The target is Fe2+ transport system protein A from Hydrogenophilus thermoluteolus: MIAVTQTHRSVEPSVEQTTQPLWQLAQGASAILAAIEGSDAERLRLLHLGFLPGRRVRMAHHRANHCVVQVGCSRYALAKAVADRIQVVILAGGNEERQ

The starting design is a 93-residue minibinder: DEEDIEDQLFEAVFEFVEELAKVKDPEEKRKIKRKLYRFVRSFRRNSKLGEPFYGTFIPDGINVAVIFEFDKDNGVIFEFVDFDDDDFEEILD

On the target, the site combines a strand edge running from R75 to A79, a helical patch around R45, L46, L49 and V82, and a flank bearing R63, H66 and V68. The binder pairs its first strand with that edge, lays its first helix against the flank and reaches the helical patch with strand and loop residues. All structures and binding effects described here come from computation, and none has been measured.

The first variant is F53→H/F57→W/I58→R/P59→Q. Binder I58 sits in the first strand, packed against target L46, L49, F51, L78 and V82, while F57 rests on target A77 and the other two barely reach the interface. The predicted loss is large, and no reliable complex emerges. Forcing a charged arginine among hydrophobic side chains is a likely cause, though the four changes cannot be separated.

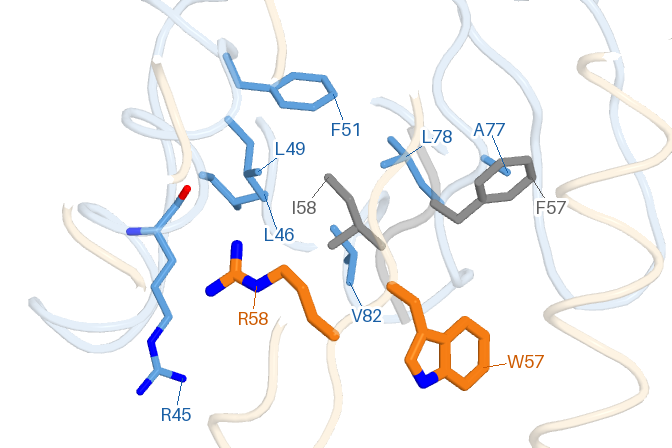
I58→R and F57→W are overlaid on the parent pose near target L46, L49, A77 and L78, with old side chains gray, new ones orange and target residues blue. Dashes in these pictures mark polar contacts in a single prediction; the discussion ignores those that don't recur across predictions.

Next comes F14→I/F53→M/I58→L/N63→A. F14, in the binder's first helix, covers target H66 and A77 to A79, and I58 fills its hydrophobic pocket. Binder F53 and N63 only graze target R75 and R45, respectively. This ranks far worse, with no dependable pose. The new residues are all nonpolar, so shape may matter as much as hydrophobicity.

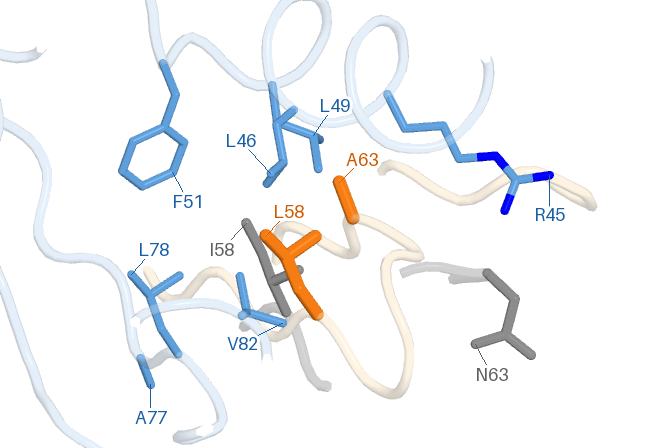
I58→L and N63→A are overlaid on the parent pose beside target R45, L46, L49 and L78.

F83→E alters a binder loop residue whose ring lies against target R45, H48 and L49. Predicted affinity falls. The glutamate forms a salt bridge with R45, but the ring's packing is gone, as is the backbone hydrogen bond from binder Y54 to target R75. An exposed ion pair probably repays too little of that cost.

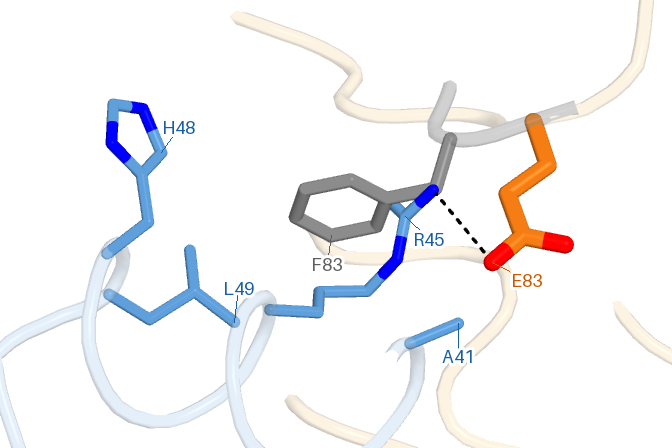
F83→E is shown with target R45, H48 and L49.

F53→M/F83→L replaces the same ring, together with the strand phenylalanine that brushes target R75. The pair is predicted to be severely damaging, and the binder has no convincing placement. Leucine may be a poor substitute for a flat aromatic face, but the methionine could equally be responsible.

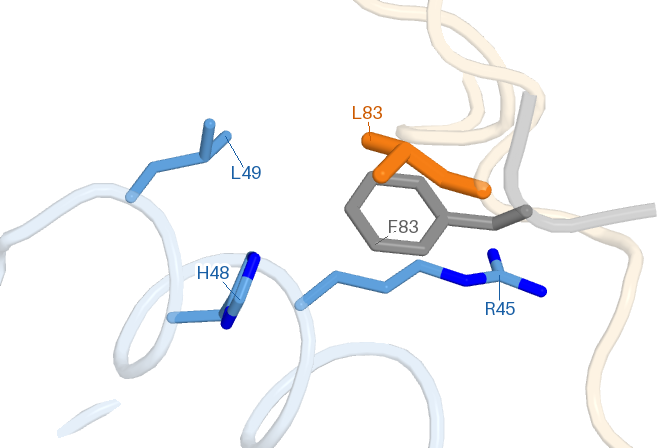
F83→L is shown beside target R45, H48 and L49.

In Y54→E/F83→Y, the ring over target R45, H48 and L49 acquires a hydroxyl, and the strand residue whose backbone bonds to target R75 becomes acidic. The result is a predicted gain, and this becomes the parent sequence. Binder Y83 packs on R45 and hydrogen-bonds to H48, whereas E54 only skims target S74 and R75. Keeping the ring while adding a polar partner is a plausible benefit, although neither change is tested alone.

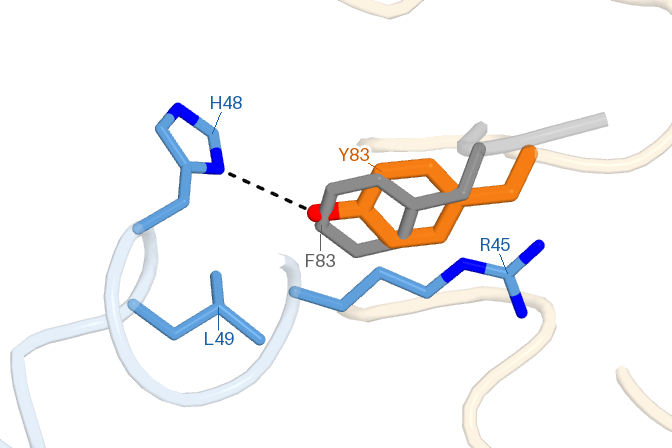
F83→Y is shown with target R45, H48 and L49.

G55→I puts a side chain on a position in the binder's first strand that hardly touches target R75. Predicted affinity rises, and the change is carried forward. I55 packs against target V68, R75 and Y76, while binder E11 trades its salt bridge with target R63 for contact with H66, and binder D7 leaves target H61. Isoleucine probably fills space that glycine left empty, and its beta branching suits a strand.

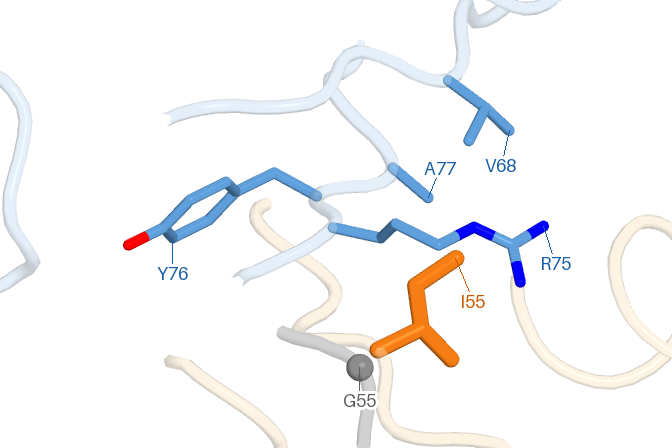
G55→I is shown among target V68, R75, Y76 and A77.

Y83→E removes the binder tyrosine, whose steady contact in the current parent is with target R45. A large predicted loss follows. This time the glutamate scarcely reaches R45, and binder F10 and E11 lose their packing on target R75 and H66. Opposite charge again appears to be no substitute for a ring against this arginine.

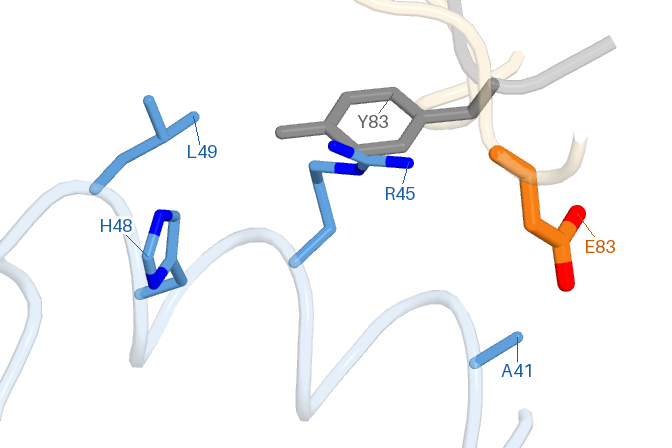
Y83→E is shown near target R45, H48 and L49.

F14→M/N74→G changes the helix phenylalanine covering target H66 and A77 to A79, plus a third-strand residue with no lasting target contact. The variant ranks worse. M14 keeps target A77 and L78 but gives up H66 and A79. Binder F10 shifts from target R75 to V68, and the E6 salt bridge to R75 and E11 contact with H66 disappear. Methionine seems to cover less of the surface, though glycine could also weaken the binder's sheet.

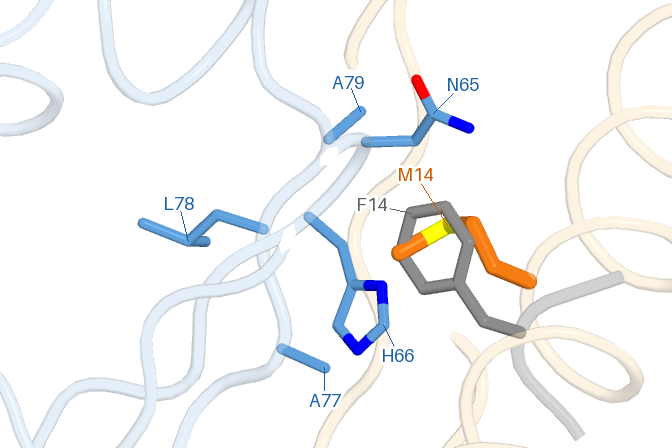
F14→M is shown against target H66, A77, L78 and A79.

Y83→Q offers target R45 a neutral amide in place of the tyrosine ring. Predicted affinity falls sharply. Q83 still packs on R45, and binder F10 picks up target V68, but I58 loses target L46. These contacts hardly explain so large an effect; perhaps the ring also helps seat the binder on the helical patch.

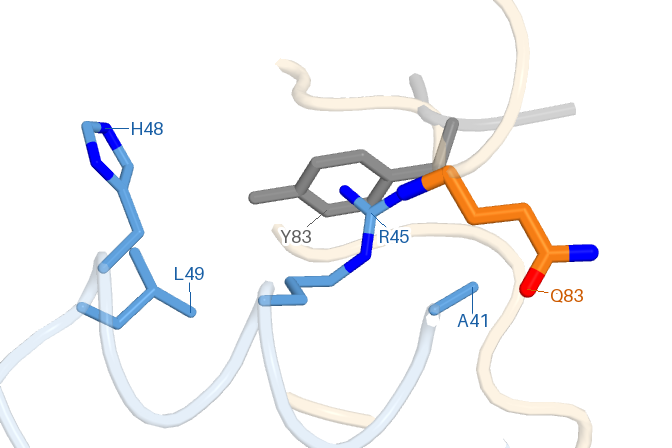
Y83→Q is shown near target R45, H48 and L49.

D60→S shortens a binder loop residue that leans on target A81. It is predicted to be tolerated, with no clear benefit, so the parent stays. Serine only brushes target A79, A81 and V82, while binder I62 gains target R85 and F14 loses A77. The aspartate's charge seems dispensable.

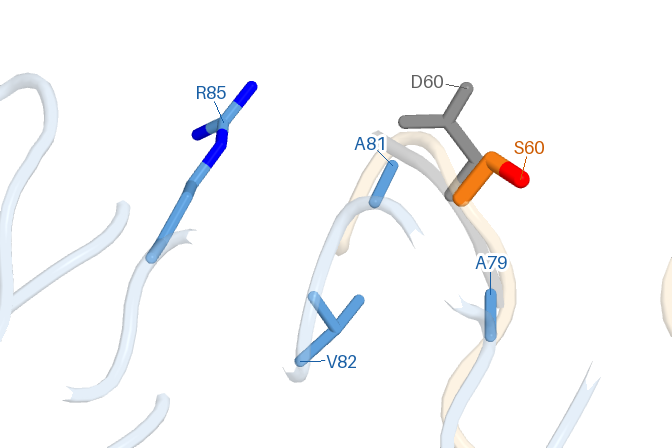
D60→S is shown beside target A79, A81, V82 and R85.

F53→W/I55→D/I58→V/I62→F alters the binder's peripheral F53 and three isoleucines. I55 lies on target V68, R75 and Y76, I58 occupies its pocket, and the loop residue I62 packs on target E42, R45, L46 and V82. The variant ranks far worse and yields no trustworthy complex. A charge at 55, a smaller residue at 58 and a bulkier one at 62 could each spoil the fit.

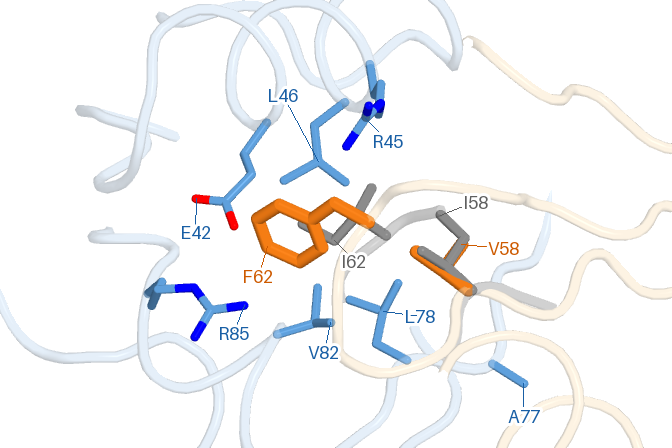
I58→V and I62→F are shown with target E42, R45, L46, L78 and V82.

With I58→D/P59→R, the binder exchanges the isoleucine against target L46, L49, L78 and V82 and the proline grazing A79 and V82. The predicted loss is large, and the pose is unresolved. Burying a carboxylate among leucines should be costly, and removing proline may also loosen the loop.

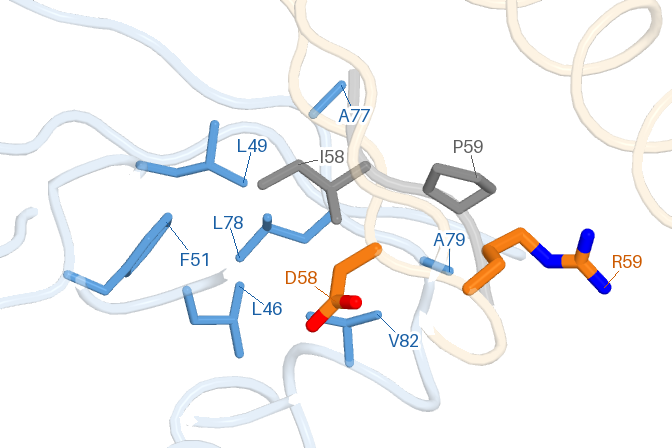
I58→D and P59→R are overlaid on the parent pose near target L46, L49, L78 and V82.

F10→W/F14→V/P59→Y/Y83→F involves binder F10 and Y83, which pack on target R75 and R45 respectively, along with F14 over the target strand and the lightly engaged P59. Predicted affinity drops steeply, leaving no credible pose. Valine at 14 would cover less surface and is unfavorable in a helix, but it is only one suspect among four.

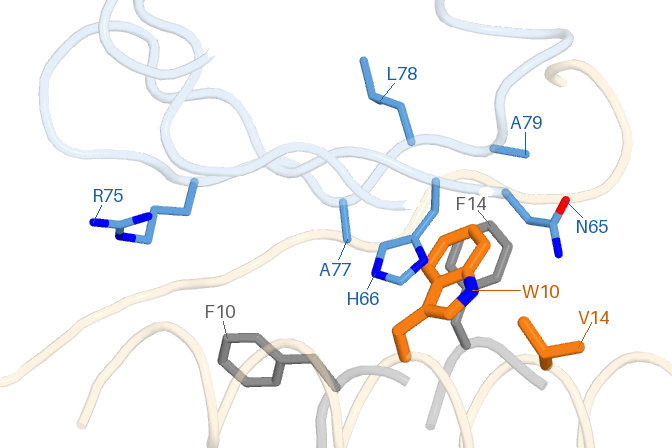
F10→W and F14→V are shown near target H66, R75, A77 and A79.

D93→N neutralizes the binder's last side chain, which makes no persistent contact with the target. Predicted affinity is essentially unchanged, and the parent is retained. The asparagine also stays clear of the interface, which probably explains the indifference.

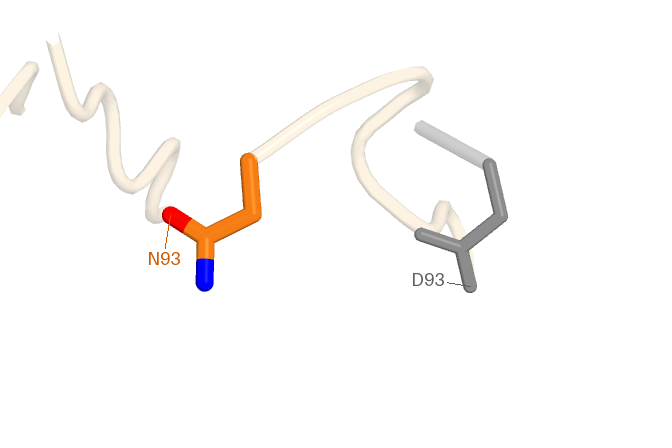
D93→N is shown with the parent binder overlaid on the new pose and no target residue near enough to draw.

In D7→Y/F10→Y/F53→Y/I55→D, binder D7 starts in a salt bridge with target R63, F10 rests on target R75, F53 grazes it, and I55 packs on V68, R75 and Y76. The combination is predicted to be highly damaging, with no well-defined complex. Aspartate plausibly suits the nonpolar contact at 55 poorly, even with R75 nearby, though the tyrosines may contribute.

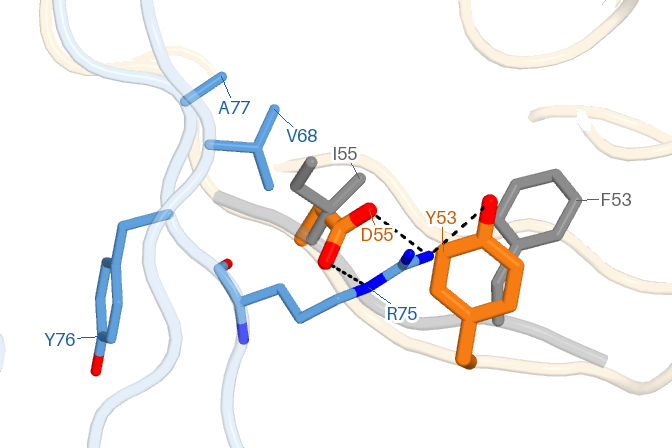
I55→D and F53→Y are shown beside target V68, R75, Y76 and A77.

F14→Y/I55→A adds a hydroxyl to the binder ring over target H66 and A77 to A79, and trims the side chain on V68, R75 and Y76. This ranks worse. Y14 retains only H66 and A79, and A55 just grazes R75. Binder F10 gains target V68, E11 swings from target H66 back to R63, and D60 leaves target A81. The lost packing at 55 mirrors the earlier gain from isoleucine, though the tyrosine may share the blame.

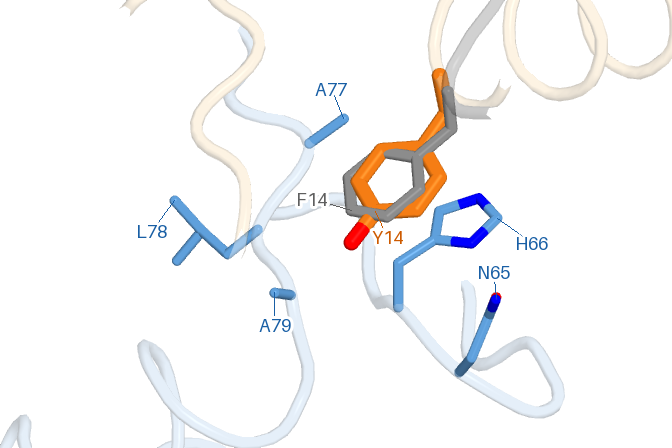
F14→Y is shown against target H66, A77, L78 and A79.

I55→Q/G61→K/I62→R/Y83→W replaces binder I55 on the target strand, G61 at the fringe of target E42 and R45, I62 in the helical patch and Y83 on R45. A large predicted loss results, and no pose can be assigned with confidence. Two new positive charges near target R45 and R85 may be repelled, and both isoleucines give way to polar residues.

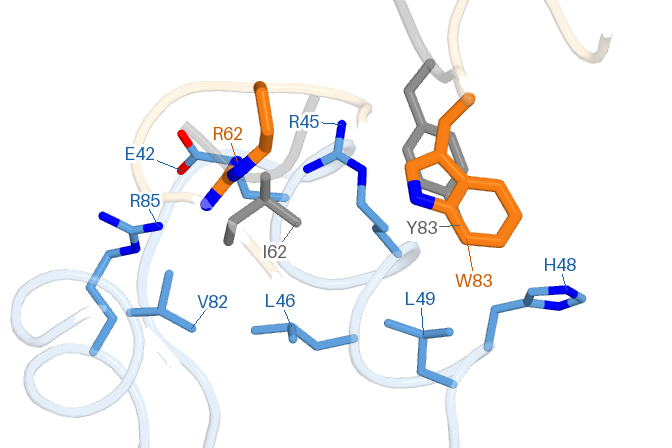
I62→R and Y83→W are shown with target E42, R45, L46, H48 and R85.

I5→A/D7→M/V40→A/D60→S combines changes at two binder helix positions away from the target with replacement of D7, salt-bridged to target R63, and D60, resting on target A81. The set is predicted to be advantageous and is kept. M7 packs on target H61 and R63. S60 touches only lightly, and as before, binder I62 gains target R85 while F14 loses A77. Since D60→S alone made little difference, methionine packing is an attractive explanation, but the alanines could act through the binder's fold.

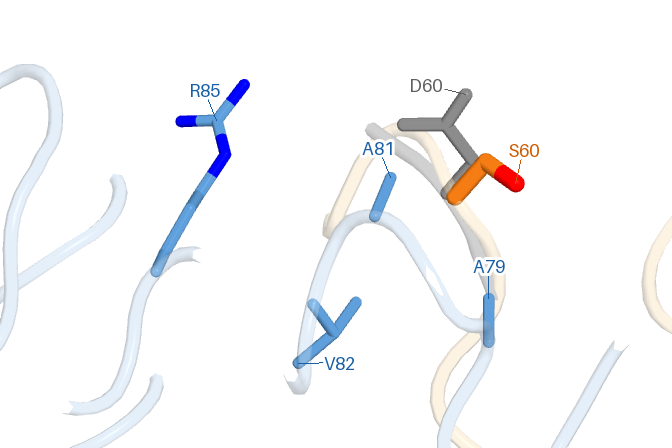
D60→S is shown near target A79, A81, V82 and R85.

That variant is the best of the run, carrying I5→A/D7→M/V40→A/Y54→E/G55→I/D60→S/F83→Y. It ranks far better than the start and has a confidently predicted interface: DEEDAEMQLFEAVFEFVEELAKVKDPEEKRKIKRKLYRFARSFRRNSKLGEPFEITFIPSGINVAVIFEFDKDNGVIFEFVDYDDDDFEEILD

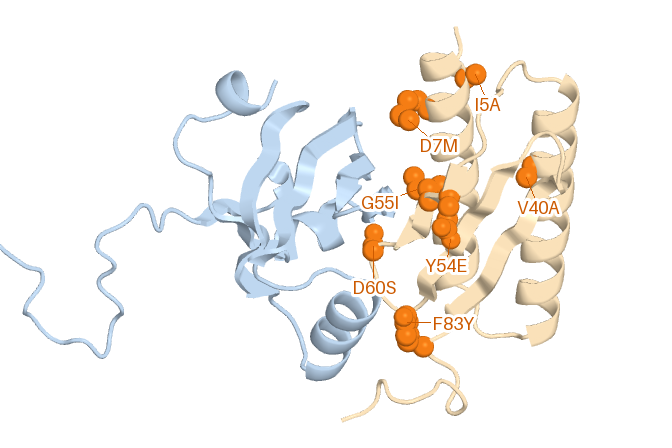
The final complex has the target in pale blue and the binder in pale orange, with side chains that differ from the start as orange spheres.

For this target, the predictions favor a paired strand with close hydrophobic packing on either side. Binder T56 and I58 make backbone hydrogen bonds to target R75, A77 and A79. Isoleucine at 55 covers target V68, R75, Y76 and A77, and is the one improvement traced to a single change. Isoleucines at 58 and 62 fill the patch around target L46 and V82; every variant replacing either fares much worse, although always alongside other changes.

The models also prefer phenylalanine at binder 14 against target H66 and A79, and an aromatic ring at 83 against target R45, with tyrosine in the best design. Binder F10 and E6 meet target R75 through packing and a salt bridge, while methionine at 7 is compatible with target H61 and R63. Binder positions 60 and 93 accept the small polar replacements tried. The predictions argue against charge at 55, 58 or 62, against shrinking the side chains at 14 and 55, and against trading the ring at 83 for glutamate or glutamine, even when a salt bridge is on offer.